# Side-chain changes in a minibinder against a Pontibacter STAS/SEC14 domain-containing protein

The binder covers a largely helical surface of its target, a STAS/SEC14 domain-containing protein from Pontibacter. A nonpolar patch of proline and methionine side chains lies beside a short strand and a loop, which offer backbone groups for hydrogen bonding. The 68-residue minibinder meets this surface mainly through its second and third helices.

Target sequence: MELYSTSSLEVKYDEGQGILFMACFRKAGTEEFIAGFLQALQYAEEHQVKRWLLDLRGIGSLNDQEESWLHTHLFPRIMMNLGTGNYVAMVLSEKCYQVLLKEAGKFGLQSYNSFIILNNFCEVGEALHWLQQTAVPRAS

Starting binder sequence: SREAELDELARRAERIPNPELRRRVLDFVEDVREQYRRALAEGEAGADVAVRREIRVLDALIEAVSRQ

In silico complex, binder last:
């Protein structure tokens, strides 16, 4: 089910898998990037969606505003409004994945806490497989 | 230091009125502290960068929760 679409990005919900997909095909402006995530957030909050696949391979590197917004708005809002048991798969281009690994080490590829379990990948198939292994929602 | 920043975040989190949310946020602080210490013990270059990103999320979360 398509929730939001522009020339640069798409937000979809797969009811069969219970996964919210956000795919960025190319670099969007920061406002368009944020708007896409706000659409995803609104849907997730209304329907209690706790599994996310963020396919960011097409945007290259995040700029400072985009990265800051994710850390200071997106993740805290998921934590506040969706609570615990959230799984987020981030799919990065190979180049961005290697930069993250170089800058933040192996522990920087993941963020595990009581609210969100997040892993970084460079292939969509791996990300999807990982999310499917968590397919049985807690307390559903 | 990063440990001192986490201690300050914990002190701020102690003042969260909702006891369930307070507990979850304090657990998050401890999760980050343990990950940081493990990364340092394993000699991971970039442990500081990784934990700084987590501290940034925690700071924003505590600020947002404190406003309701």
């Amino acid at each position: 089910m398509e929730l939001y679409s522009t020339s640069s990005l798409e937000v979809k919900y797969d009811e069969g898998q219970g996964i919210l997909f956000m795919a960025c095909f190319r670099k969007a402006g920061t406002e368009e990037f944020i708007a896409g995530f706000l659409q995803a957030l609104q849907y997730a909050e209304e329907h209690q969606v706790k599994r996310w696949l963020l396919d960011l391979r097409g945007i290259g590197s995040l700029n400072d505003q985009e990265e800051s917004w994710l850390h200071t708005h997106l993740f805290p809002r998921i934590m506040m409004n969706l609570g615990t048991g959230n799984y987020v798969a981030m799919v990065l281009s190979e180049k961005c994945y290697q930069v993250l690994l170089k800058e933040a080490g192996k522990f920087g590829l993941q963020s595990y806490n009581s609210f969100i379990i997040l892993n970084n990948f460079c292939e969509v198939g791996e990300a999807l497989h990982w999310l499917q292994q968590t397919a049985v929602p807690r307390a559903s | 230091s990063r440990e001192a920043e986490l201690d300050e975040l914990a002190r701020r989190a102690e003042r969260i009125p909702n006891p369930e949310l307070r507990r979850r946020v304090l657990d998050f602080v401890e999760d980050v502290r343990e990950q940081y210490r493990r990364a340092l013990a394993e000699g991971e270059a970039g442990a500081d960068v990784a934990v700084r990103r987590e501290i940034r999320v925690l700071d924003a979360l505590i600020e947002a929760v404190s406003r309701q």

All structures and effects on binding are computed, reflecting a prediction model's assessment of the interface rather than measurements. Each design is compared with the parent sequence, the best one so far, and all changes are to the binder.

## 1. Position 44

Changing glutamate 44 to aspartate is predicted to strengthen binding, and the change enters the parent sequence. In the loop between the two helices, Glu44 forms a salt bridge with target Lys106 and hydrogen-bonds to its backbone. Asp44 gives up the salt bridge, but bonds to the backbones of both Lys106 and Phe107 and rests against Gly105 and Phe107. The shorter side chain seems better placed for this stretch of target backbone.

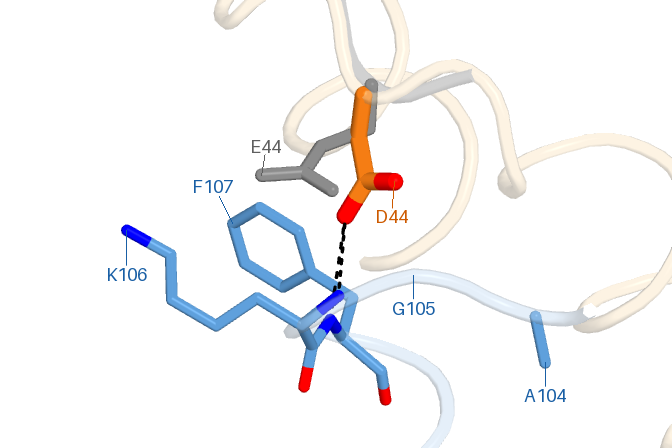
Glutamate 44 to aspartate, with the old side chain gray, the new one orange, and target Ala104 through Phe107 blue. In every panel, a dashed line is a polar contact in that particular model; the text follows the consensus of the predictions, so the two can differ.

## 2. Position 64

Alanine 64 to valine ranks far lower. This third-helix residue trades its contact with target Met80 for one with Pro76, suggesting that a side chain branched close to the backbone fits poorly here.

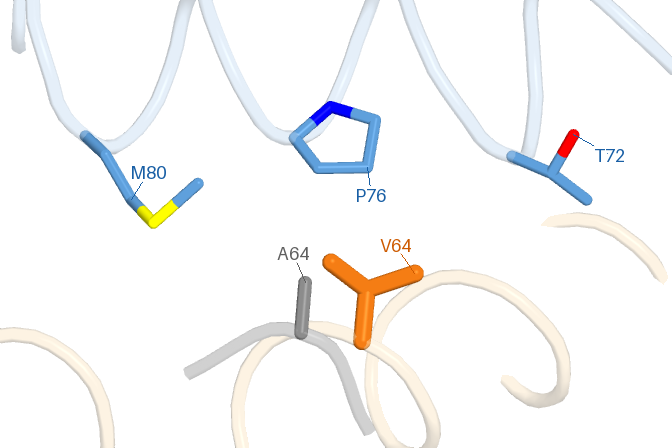
Alanine 64 to valine beside target Thr72, Pro76 and Met80.

## 3. Positions 28, 54 and 65

Together, phenylalanine 28 to asparagine, glutamate 54 to leucine and valine 65 to isoleucine score far below the parent sequence. On the second helix, Asn28 gains hydrogen bonds to target Ser114 but no longer reaches Met79. On the third, Leu54 cannot hydrogen-bond to target Ser111, while Ile65 stays against target Met80. Either loss could contribute.

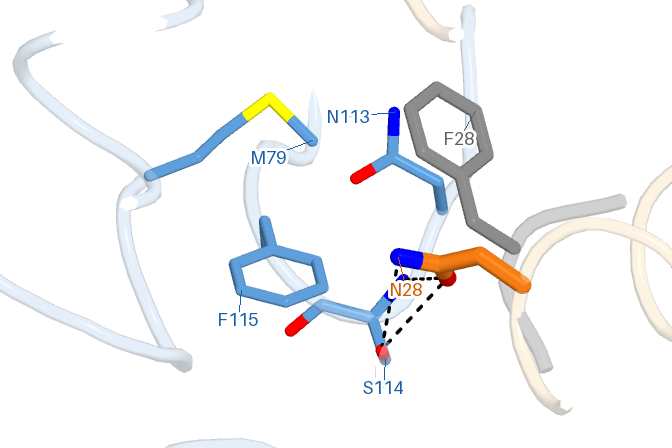
Phenylalanine 28 to asparagine among target Met79, Asn113, Ser114 and Phe115.

## 4. Positions 44, 57 and 64

The combination of aspartate 44 to glutamine, valine 57 to serine and alanine 64 to aspartate is computed to be highly unfavorable, and the binder cannot be placed reliably. In the parent sequence, Val57 covers target His71, Phe75 and Met79, and Ala64 touches target Met80. Polar replacements probably suit this mostly nonpolar patch badly, though the loop's hydrogen bonds are also at stake.

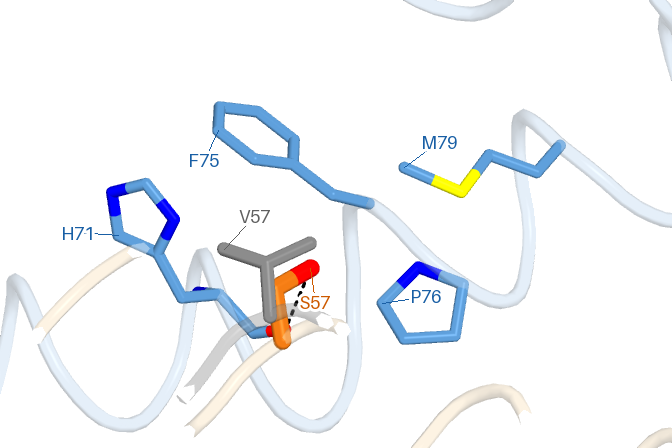
Valine 57 to serine with target His71, Phe75, Pro76 and Met79.

## 5. Position 25

Valine 25 to alanine underperforms badly in silico. Val25 lies against target Phe115, whereas Ala25 only grazes target Met79. Binder Leu21 and Arg24 also lose contact with target Phe115 and Thr84, respectively, so the smaller residue may unsettle this end of the second helix.

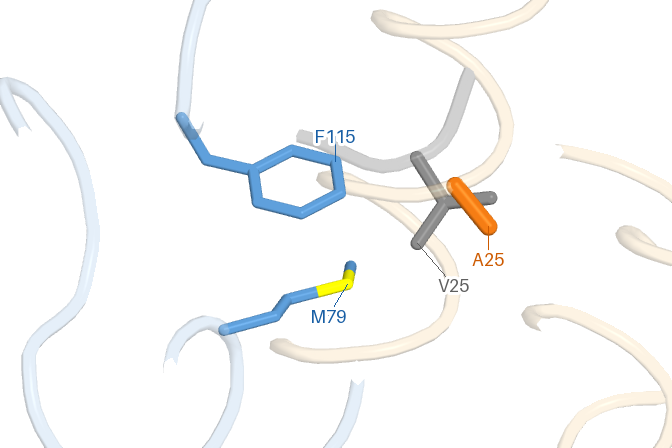
Valine 25 to alanine near target Met79 and Phe115.

## 6. Positions 24 and 31

Pairing arginine 24 to tyrosine with aspartate 31 to glutamate is predicted to weaken binding greatly. Arg24 ordinarily meets target Thr84 and Phe115, while Asp31 touches target Asn113 and bonds to the Ser114 backbone. The new complex is too uncertain to show which change does the harm.

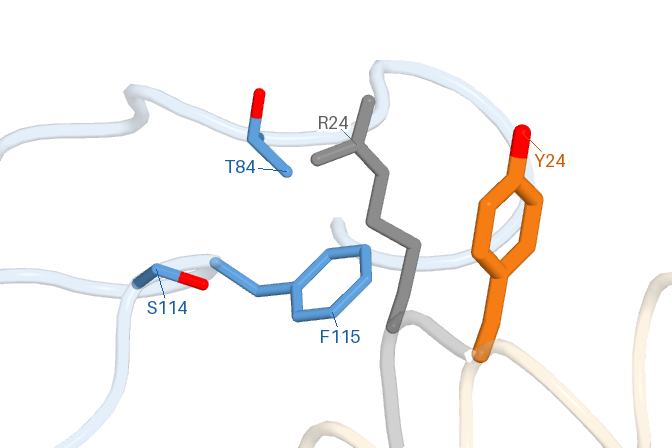
Arginine 24 to tyrosine beside target Thr84, Ser114 and Phe115.

## 7. Position 39

With alanine 39 to arginine, the design ranks much lower and has no dependable binding arrangement. Ala39, late in the second helix, sits against target Phe107, where there may be no room for a long, charged side chain.

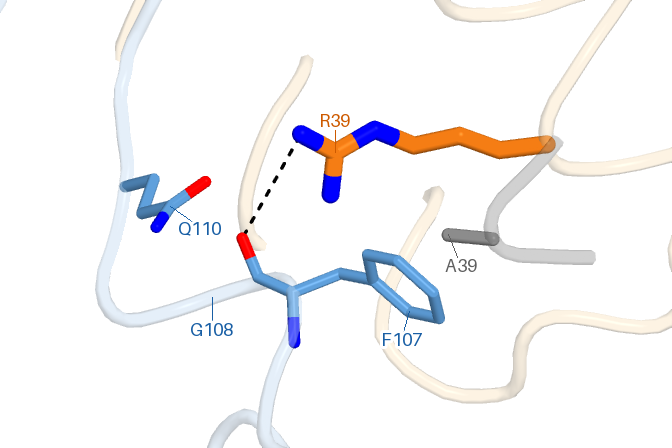
Alanine 39 to arginine near target Phe107, Gly108 and Gln110.

## 8. Positions 39, 47 and 54

Alanine 39 to leucine, alanine 47 to lysine and glutamate 54 to arginine jointly score far below the parent sequence. Leu39 loses steady contact with target Phe107, and Arg54 bonds to the backbone of target Gln110 instead of to Ser111. New packing between Lys47 and target Glu103 apparently does not compensate.

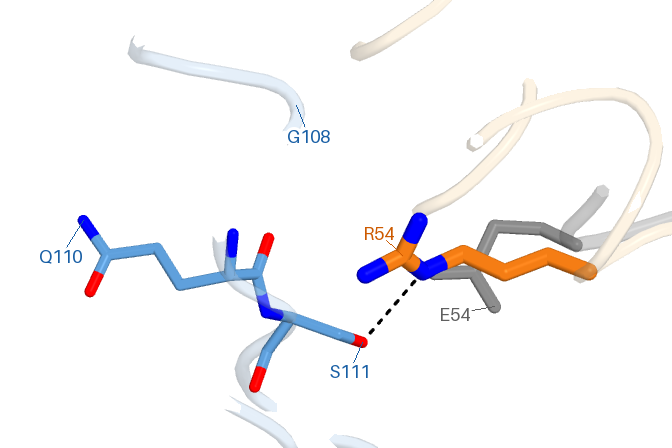
Glutamate 54 to arginine with target Gly108, Gln110 and Ser111.

## 9. Position 54

On its own, glutamate 54 to serine is computed to be unfavorable. The hydrogen bond to target Ser111 disappears, and Ser54 finds no lasting partner. Serine is polar but probably too short to span the gap.

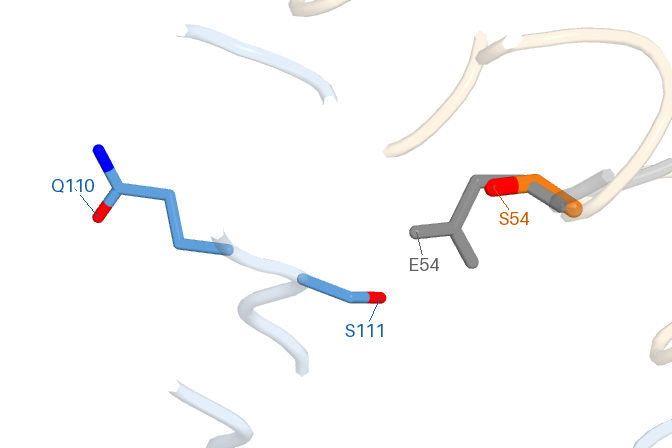
Glutamate 54 to serine near target Gln110 and Ser111.

## 10. Positions 31, 50 and 53

A design combining aspartate 31 to alanine, alanine 50 to leucine and arginine 53 to histidine ranks far lower. Without a trustworthy structure, the causes are conjectural. The changes remove the side chains that hydrogen-bond to target Ser114 and form a salt bridge with Glu103, and they add bulk near target Ala104 and Gly108.

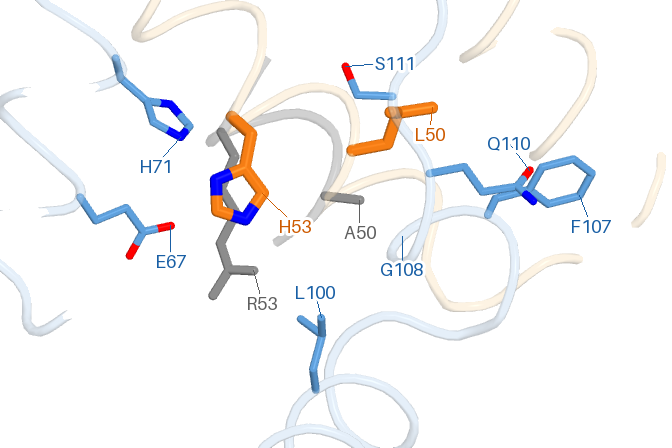
Arginine 53 to histidine and alanine 50 to leucine, with target residues including Glu67, His71 and Phe107.

## 11. Positions 28 and 31

Phenylalanine 28 to glutamine with aspartate 31 to threonine is predicted to weaken binding sharply, leaving the binder's position unresolved. Removing the ring that covers target Met79, Asn113 and Phe115 is a plausible cause, as is removing the carboxylate that bonds to target Ser114.

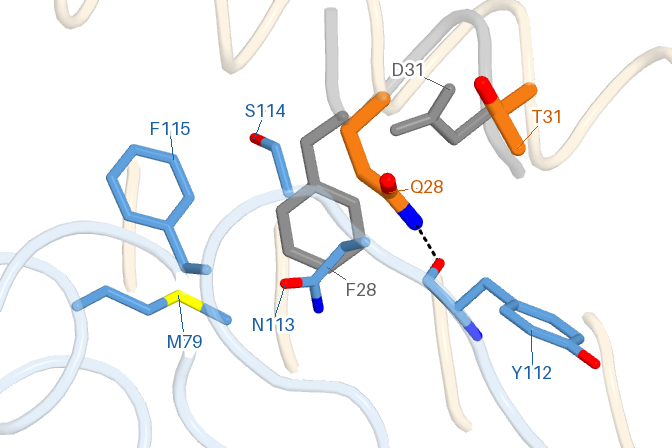
Phenylalanine 28 to glutamine and aspartate 31 to threonine beside target Met79 and Tyr112 through Phe115.

## 12. Positions 25, 27 and 46

Valine 25 to phenylalanine, aspartate 27 to asparagine and glycine 46 to tryptophan together underperform severely in silico, and no convincing complex emerges. Val25 already touches target Phe115, and Gly46 skims target Glu103 through Gly105, so large rings may crowd either site. Asp27 has only marginal contact with target Ser114.

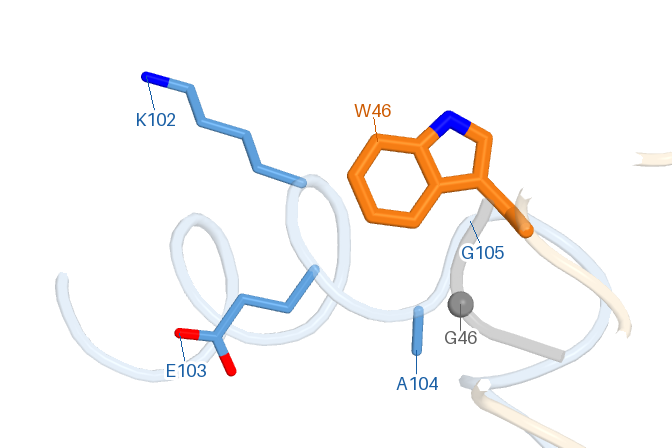
Glycine 46 to tryptophan near target Lys102 through Gly105.

## 13. Positions 24 and 56

Arginine 24 to leucine plus arginine 56 to valine scores above the parent sequence, and both changes are carried forward. Leu24 preserves the packing against target Thr84 and Phe115, whereas Val56 largely withdraws from target His71 and Thr72. These contacts do not explain the gain, although leucine may benefit from bringing no charge to a mostly nonpolar site.

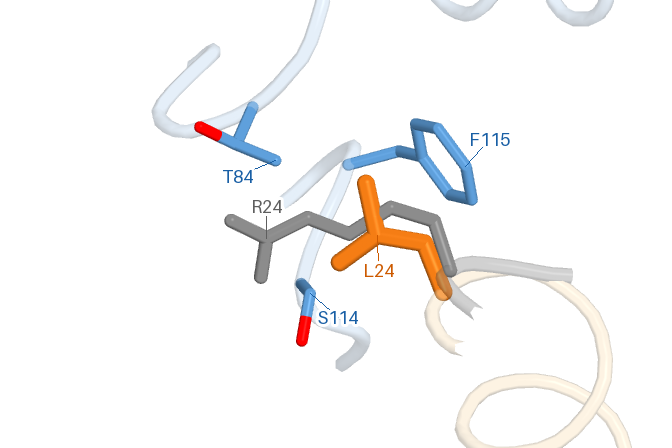
Arginine 24 to leucine beside target Thr84, Ser114 and Phe115.

## 14. Position 24

Leucine 24 to isoleucine is computed to be strongly unfavorable. Ile24 still meets target Phe115 but loses Thr84, which both arginine and leucine reach. Since leucine and isoleucine are isomers, shape is the likely issue.

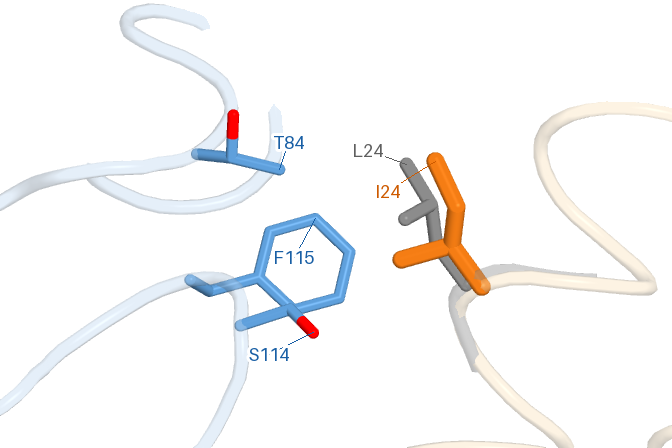
Leucine 24 to isoleucine with target Thr84, Ser114 and Phe115.

## 15. Positions 25, 28 and 64

With valine 25 to threonine, phenylalanine 28 to tyrosine and alanine 64 to methionine, the design ranks higher and becomes the parent sequence. Tyr28 keeps the ring's contacts, and its backbone bonds to target Ser114. Flexible Met64 reaches target Pro76 and Arg77 while retaining Met80, unlike valine earlier. Thr25 only brushes target Phe115, so alanine's failure there may reflect lost bulk more than that one contact. No single change can be given the credit.

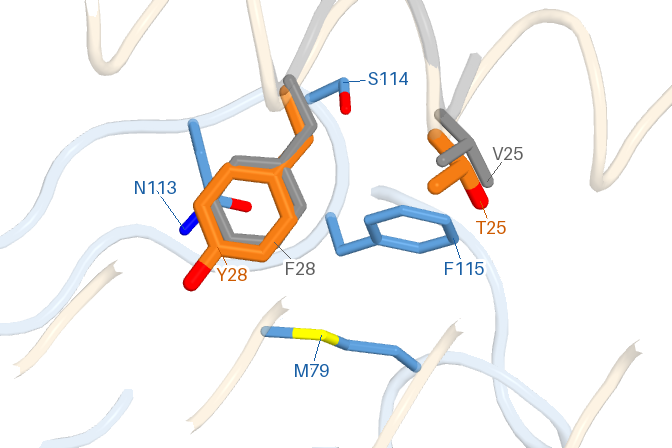
Phenylalanine 28 to tyrosine and valine 25 to threonine among target Met79, Asn113, Ser114 and Phe115.

## 16. Position 46

Glycine 46 to leucine is predicted to weaken binding. Early in the third helix, Leu46 settles against target Ala104 and Gly105, but binder Asp44 loses its Gly105 contact and its bond to target Lys106, and binder Glu42 leaves target Phe107. The added bulk appears to displace its neighbors.

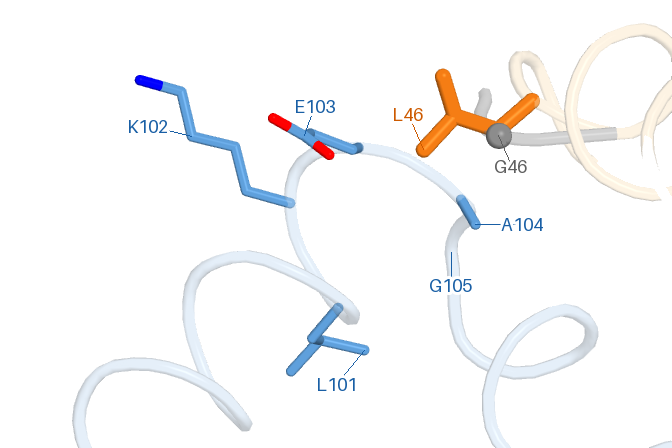
Glycine 46 to leucine near target Leu101 through Gly105.

## 17. Positions 21, 38 and 53

Leucine 21 to methionine, arginine 38 to glutamate and arginine 53 to lysine together rank about level with the parent sequence, which is retained. Met21 keeps target Phe115 but loses Met80, and Glu38 still lies against target Phe107. Lys53 keeps the salt bridge to target Glu67, drops the one to Glu103 and gains contact with His71. Gains and losses may cancel.

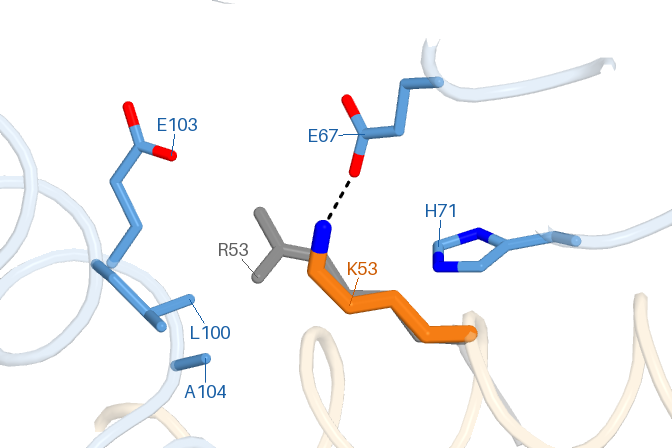
Arginine 53 to lysine with target residues including Glu67, His71 and Glu103.

## What the predictions favor

The best sequence is design 15, which ranks far above the start and has a confidently predicted interface. It carries Leu24, Thr25, Tyr28, Asp44, Val56 and Met64.

Final binder sequence: SREAELDELARRAERIPNPELRRLTLDYVEDVREQYRRALAEGDAGADVAVRREIVVLDALIEMVSRQ

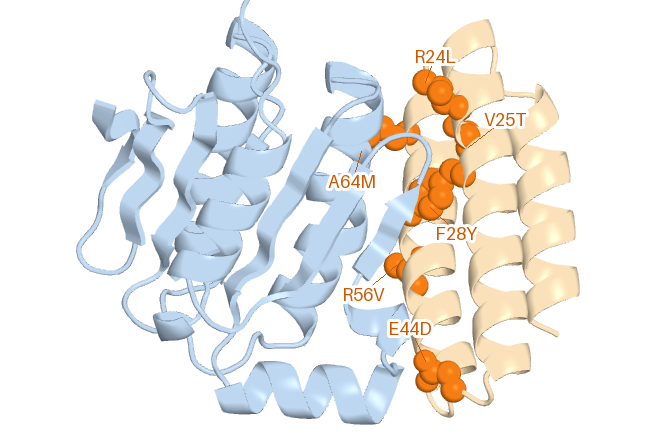
The final complex, with the target pale blue, the binder pale orange and side chains that differ from the start as orange spheres.

The predictions favor nonpolar cover over target Pro76, Met79, Met80 and Phe115. In the binder, this comes from leucine at 24, an aromatic ring at 28 and methionine or alanine at 64, supported by Leu21, Val57, Leu61 and Val65. Around this patch, they favor polar side chains of suitable reach: Asp31 and Asp44 for the target backbone, Glu54 for target Ser111, and a positive residue at 53 for target Glu67 and Glu103.

They also favor small residues at binder positions 39 and 46 and one of about valine's size at 25. The single changes to avoid are isoleucine at 24, alanine at 25, arginine at 39, leucine at 46, serine at 54 and valine at 64. Nonaromatic polar residues at 28 and 57 also look unfavorable, although that evidence comes only from combined changes.